# A nanobody against the KH-like domain of Der

A leucine at the end of a helix is the landmark of this site, a nonpolar side chain among alanines and polar neighbours, with a loop just beyond it and a second helix alongside. The target is the KH-like domain of the GTPase Der from Symbiobacterium thermophilum.

Target sequence: RRISTRELNDLVREAVALNPPPSDKGRRLKIFYATQPHVSPPGFVFFVNDSELVHFSYQRYLENQLRQTYAFEGTPINLYFRTRE

Starting nanobody (VHH): QVQLQQSGGGLVQAGGSLRLSCAASGRISSSYVVGWFRQAPGKEREFVGGILLSTGLTTYADSVRGRFTISRDDAKATVYLQMNSLKPEDTAVYYCATYDYRDVTGSPSAYAIWGQGTQVTVSS

The leucine is target Leu18. Numbering runs sequentially along each chain, not by an antibody scheme. Every structure and outcome here is a model's prediction, untested by experiment. Each variant edits the binder and is compared with the reference, the best design so far.

## CDR2 and the start of CDR3

The first variant, L52S+Y99W, ranks lower than the starting design. It puts a small polar side chain in CDR2 and a larger ring in CDR3. The model places neither design reliably, so contacts cannot explain the result, and the two edits cannot be judged separately.

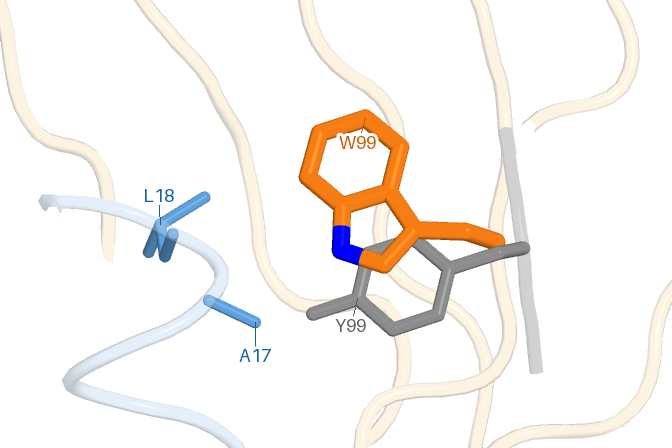
Y99W near target Ala17 and Leu18, with the old binder laid onto the new pose; the old side chain is gray, the new one orange and target residues blue. Here and below, any dashes link polar atoms that lie close in one sampled model; the text counts only contacts that most of the models share.

With L52N alone, predicted binding is weaker. Asparagine is close to leucine in size but polar, which suggests that this CDR2 position prefers a nonpolar side chain. There is still no dependable pose against which to check that idea.

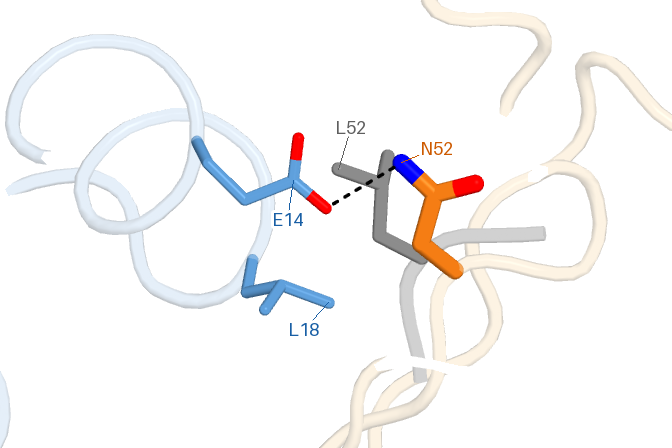
L52N beside target Glu14 and Leu18.

Y101M makes the design more likely to bind, by the model. The nanobody now takes a well-defined position, with Met101 of CDR3 resting on target Ala17. A flexible, nonpolar chain may settle against alanine's small methyl group more easily than a rigid ring does. This variant becomes the reference.

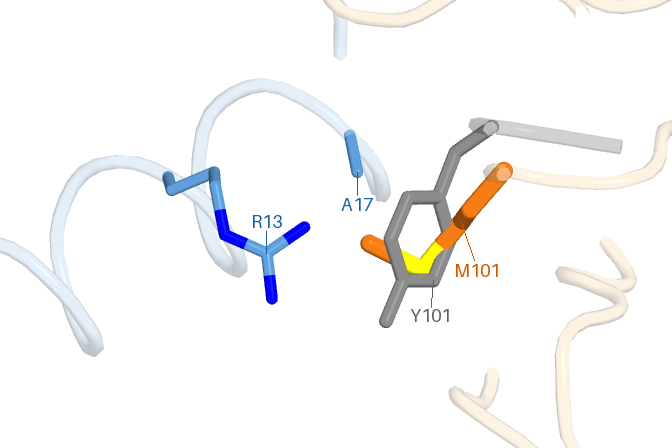
Y101M with target Arg13 and Ala17.

## The helix end at target Ala17 and Leu18

T58V+Y111F ranks far lower. In the reference, Thr58 of CDR2 only grazes target Gln65 and Gln68, while Tyr111 of CDR3 hydrogen-bonds to the backbone of target Leu18. Each edit gives up a hydroxyl while roughly keeping the shape, and the pose becomes uncertain. Losing the tyrosine's bond is a plausible cause, though the valine may contribute.

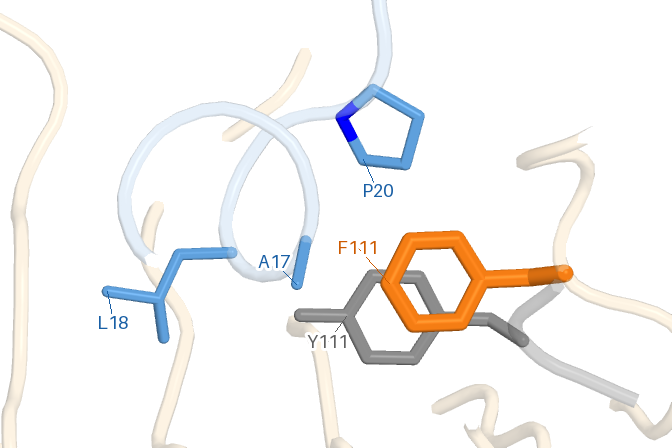
Y111F near target Ala17, Leu18 and Pro20.

For V33I+Y111S, predicted binding is much weaker. Val33 of CDR1 lies against target Ala17 and Leu18 in the reference, and the variant has no reliable placement. Serine has a hydroxyl but is probably too short to reach the backbone as tyrosine does. The extra bulk at binder position 33 could also matter.

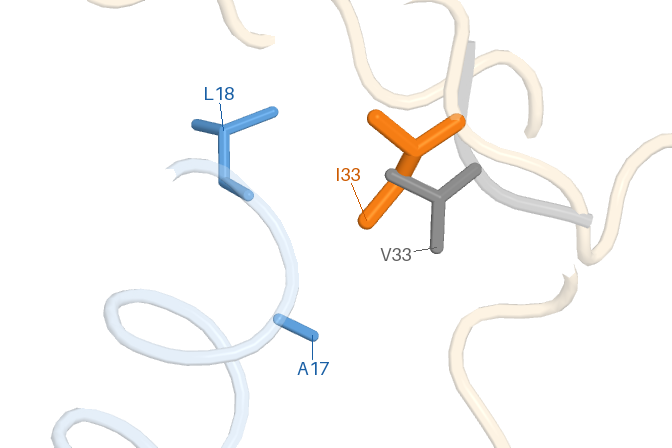
V33I beside target Ala17 and Leu18.

Y99R ranks far higher. Tyr99 of CDR3 touches target Ala17 and hydrogen-bonds to its backbone. Arginine bonds to the backbones of both Ala17 and Leu18 and lies against target Pro20. Carbonyls at the C-terminal end of a helix often lack partners, so a long, positively charged donor is likely to suit this spot.

The effect spreads through the interface. In CDR2, Thr55 gains contact with target Glu14, and Leu57 with target Leu11 and Ala15. Meanwhile binder Val33 leaves Ala17, and binder Phe47 leaves target Leu18 and Asn19. The reference now carries Y99R+Y101M.

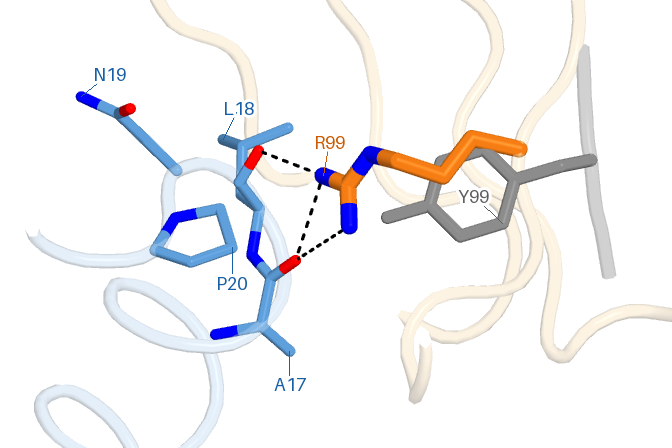
Y99R with target Ala17, Leu18, Asn19 and Pro20, the old binder laid onto the new pose.

## The flanks at target Glu14 and Arg28

T55S leaves predicted binding about the same. Threonine and serine both sit against target Glu14, so threonine's methyl group appears to add little. The reference keeps Thr55.

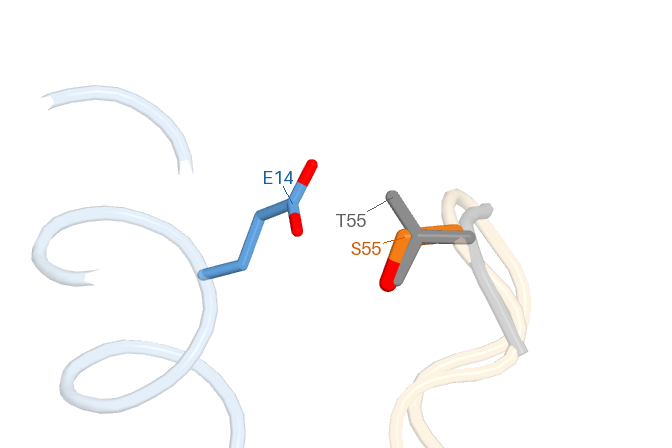
T55S beside target Glu14.

By the model, V104R+T105I is far less likely to bind. Val104 of CDR3 nestles against target Pro20 and Arg28, and its backbone hydrogen-bonds to Arg28, which binder Thr105 only brushes. After the edits, the model cannot settle on a pose. An arginine at position 104 would bring bulk and positive charge next to a target arginine, a likely problem, although this pair does not isolate it.

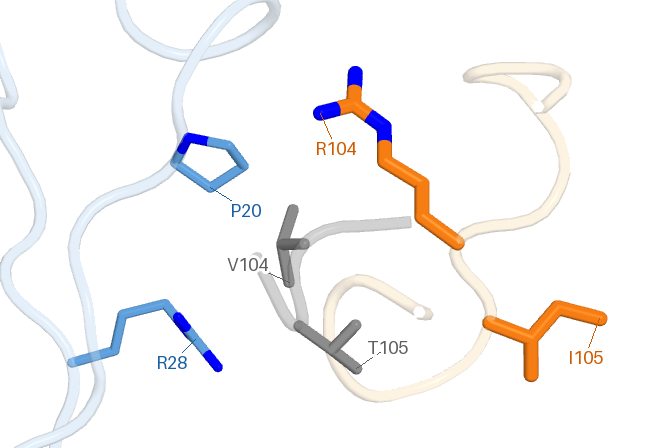
V104R+T105I near target Pro20 and Arg28, the variant laid onto the earlier design's pose.

## Across the two helices

T59F ranks far lower. Thr59 of CDR2 touches target Leu18 on one helix and Tyr61 on the other. Phenylalanine might seem a natural partner for both, yet the pose becomes unreliable. The space may be too tight for a rigid ring.

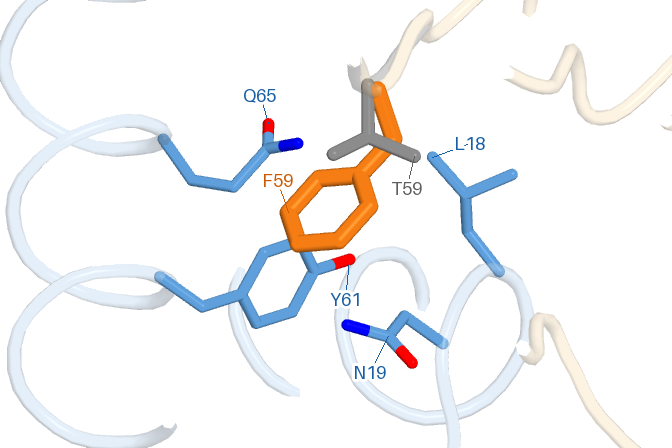
T59F with target Leu18, Asn19, Tyr61 and Gln65, the variant laid onto the earlier design's pose.

V33I, now on its own, gives weaker predicted binding. Isoleucine touches target Leu18 just as valine does, but CDR2 loosens. Binder Leu52 loses Leu18, binder Thr59 loses target Tyr61, and the backbone of binder Thr58 loses its hydrogen bond to target Gln68. One extra carbon seems enough to nudge the neighbouring loop, so an edit can keep its own contact and still cost others.

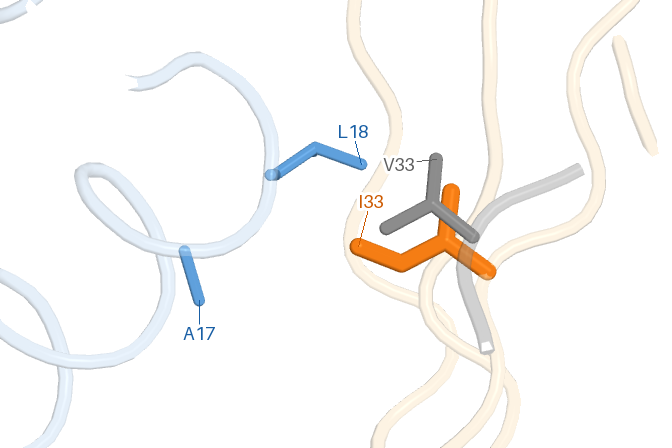
V33I with target Ala17 and Leu18.

The M101K variant ranks lower. Both side chains reach target Ala17, so the contacts alone do not explain the difference. Lysine shares methionine's flexibility, but its charged tip may be less suited to covering a nonpolar patch.

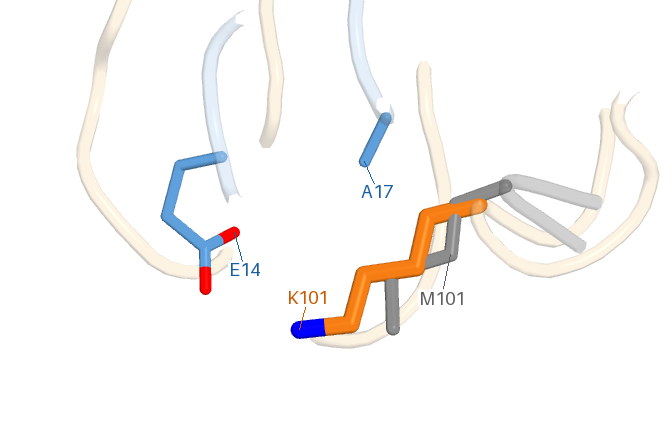
M101K near target Glu14 and Ala17.

With L57N+T58S, predicted binding is far weaker. In the reference, binder Leu57 fits among target Leu11, Glu14, Ala15, Leu18 and Gln65. Binder Thr58 hydrogen-bonds through its backbone to target Gln65 and Gln68, and through its side chain to Gln68. In the variant, Asn57 holds no lasting contact and Ser58 only skims Gln68.

The nanobody also shifts. Its Phe47 moves onto target Leu18, Asn19 and Tyr61, while its Thr55, Thr59 and Arg65 part from target Glu14, Tyr61 and Asn64, respectively. A polar amide probably cannot stand in for leucine between the helices, though the serine's share of the loss is unknown.

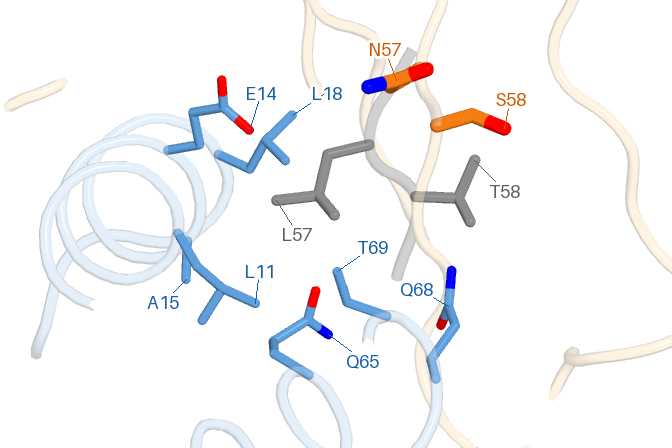
L57N+T58S with target Leu11, Glu14, Ala15, Leu18, Gln65, Gln68 and Thr69.

L57T+T59D is much less likely to bind, by the model. Both original side chains help cover target Leu18, and no trustworthy pose remains once they are replaced. Threonine may underfill the space at position 57, and aspartate would put a charge against nonpolar surface. Either could account for the drop.

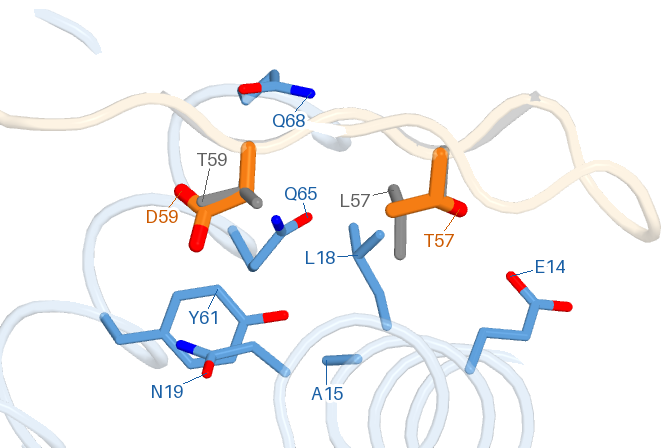
L57T+T59D with target Glu14, Ala15, Leu18, Asn19, Tyr61, Gln65 and Gln68, the variant laid onto the earlier design's pose.

T59Q+T105R ranks higher. Binder Gln59 keeps threonine's contacts with target Leu18 and Tyr61 and also reaches Asn19. In CDR3, Arg105 gives up threonine's faint touch on target Arg28 and finds no steady partner. The added contact belongs to glutamine, but this pair cannot show which edit brings the gain. Both enter the reference.

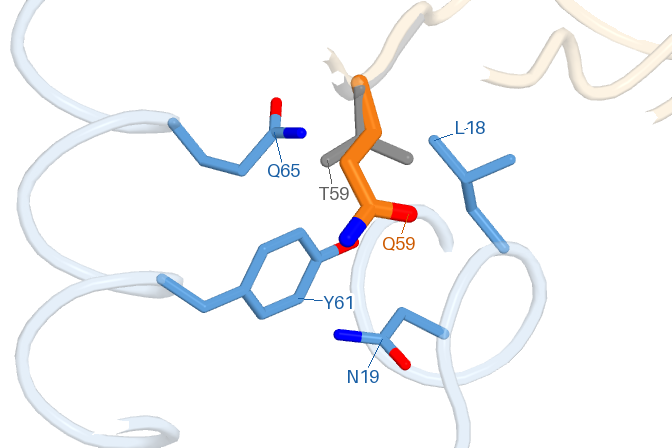
T59Q with target Leu18, Asn19, Tyr61 and Gln65.

Predicted binding is far weaker with L52I. Binder Leu52 lies on target Glu14 and Leu18, whereas its isomer leaves the model unsure where the nanobody sits. Isoleucine branches closer to the backbone and may not fit the same space. Together with the earlier serine and asparagine variants, this suggests that position 52 needs leucine's shape as well as its nonpolar character.

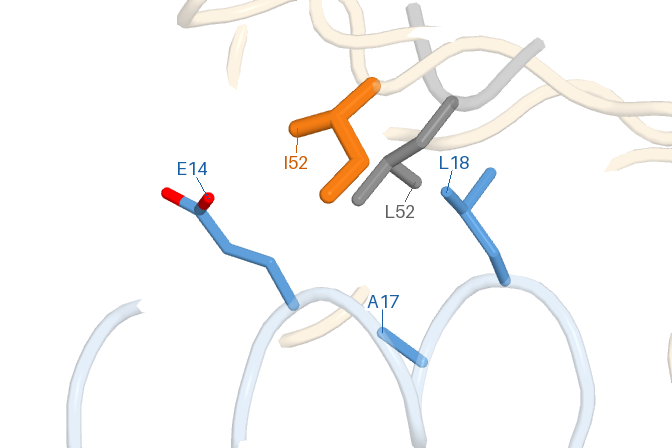
L52I near target Glu14, Ala17 and Leu18.

L57Y ranks far below the reference. Binder Leu57 bridges from target Leu11, Glu14, Ala15 and Leu18 across to Gln65, and with tyrosine the pose is no longer dependable. The ring is probably too large. Since the pairs containing asparagine or threonine here also rank far lower, the position seems to call for a medium-sized aliphatic side chain.

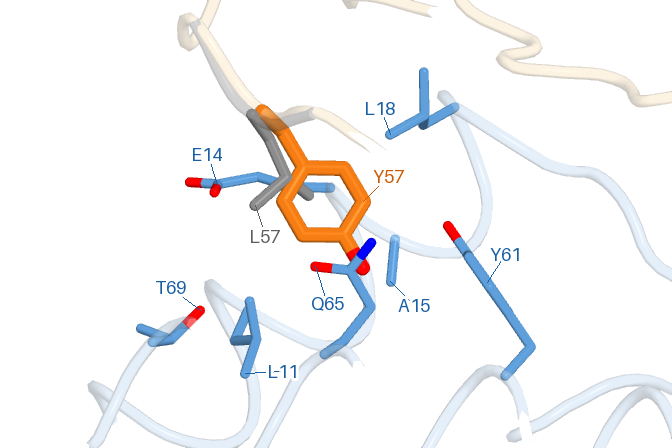
L57Y with target Leu11, Glu14, Ala15, Leu18, Tyr61, Gln65 and Thr69, the variant laid onto the earlier design's pose.

## Beside the loop at target Asn19 and Pro20

Q59T ranks about level with the reference. Restoring threonine drops the contact with target Asn19 and keeps those with Leu18 and Tyr61, so reaching Asn19 appears to matter little. Because this variant retains binder Arg105, it points to T105R as the likelier source of the earlier gain, for reasons the contacts do not reveal. Gln59 stays in the reference.

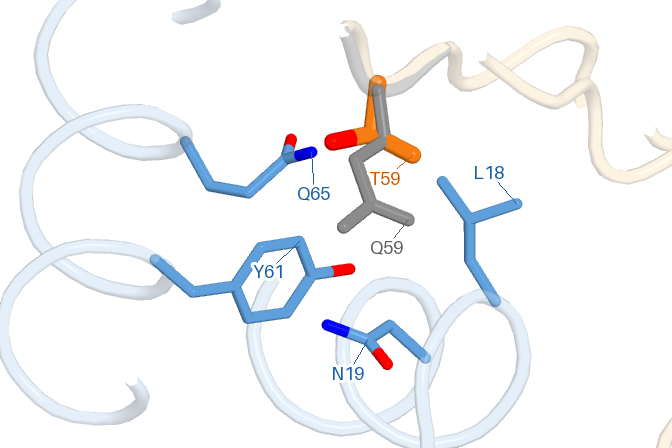
Q59T with target Leu18, Asn19, Tyr61 and Gln65.

Q59F makes the design far less likely to bind, by the model. Glutamine's contacts with target Leu18, Asn19 and Tyr61 give way to an uncertain pose. This echoes T59F and supports the inference that a small or flexible neutral side chain fits here while a bulky ring does not.

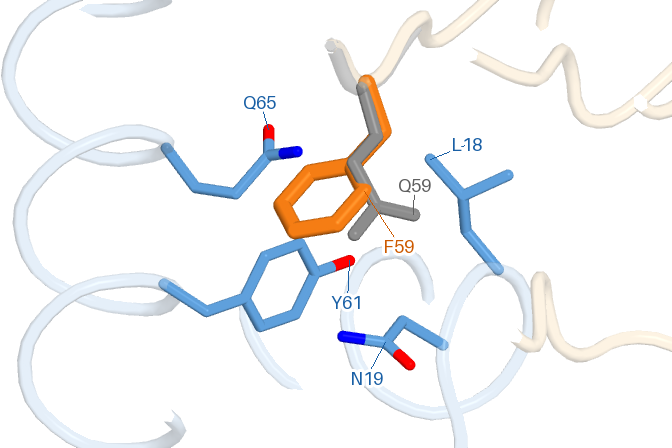
Q59F with target Leu18, Asn19, Tyr61 and Gln65, the variant laid onto the earlier design's pose.

With R99Y, predicted binding is much weaker. Tyrosine keeps the hydrogen bond to the backbone of target Ala17 but lacks arginine's bond to Leu18 and its contact with Pro20. The pose shifts: binder Phe47 returns to target Leu18 and Asn19, and binder Arg65 bonds to target Gln68. Binder Thr55 loses target Glu14, and binder Leu57 loses target Leu11 and Ala15. This largely mirrors Y99R, suggesting that arginine both grips the helix end and holds the nanobody where CDR2 can seat.

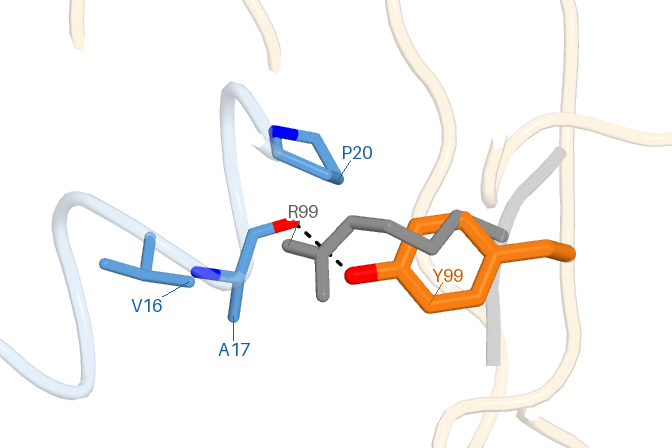
R99Y with target Val16, Ala17 and Pro20, the old binder laid onto the new pose.

## The whole interface

The best design overall carries T59Q+Y99R+Y101M+T105R. It ranks far higher than the start, and the model is confident of its interface.

Final sequence: QVQLQQSGGGLVQAGGSLRLSCAASGRISSSYVVGWFRQAPGKEREFVGGILLSTGLTQYADSVRGRFTISRDDAKATVYLQMNSLKPEDTAVYYCATRDMRDVRGSPSAYAIWGQGTQVTVSS

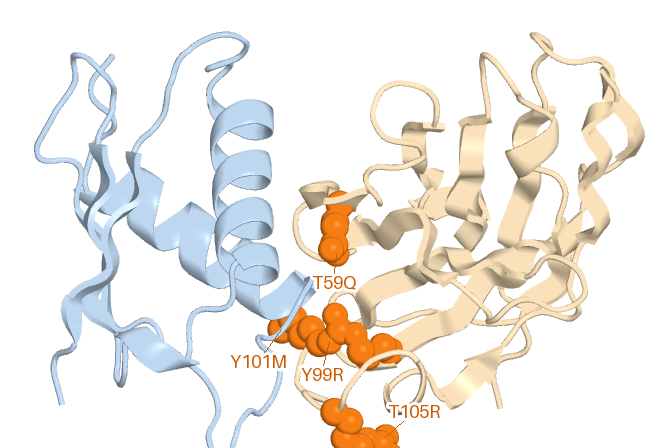
The final complex, with the target pale blue, the binder pale orange and the side chains that differ from the start as orange spheres.

The predictions favor a binder that surrounds target Leu18 with closely fitting side chains. On the binder, that means valine at 33, leucines at 52 and 57, and threonine or glutamine at 59, with threonine or serine at 55 beside target Glu14. Along the second helix, binder Thr58 hydrogen-bonds to target Gln65 and Gln68. In the framework, Asp62 forms a salt bridge with target Arg60 and Arg65 rests on target Asn64, though no variant edits either.

In CDR3, the predictions favor arginine at 99 to bond with the backbone at the helix end, methionine at 101 over target Ala17, and probably valine at 104 against target Pro20 and Arg28. Arginine at 105 appears helpful without a steady contact. Tyr111 seems worth keeping, although that evidence comes only from paired edits in an earlier pose.

The changes to avoid are aromatic rings at binder positions 57, 59, 99 and 101, polar replacements for the two leucines, and probably charges at 59, 101 and 104. Even isoleucine at 33 or 52 weakens predicted binding, so around target Leu18 a side chain appears to need a matching shape as much as a matching chemistry.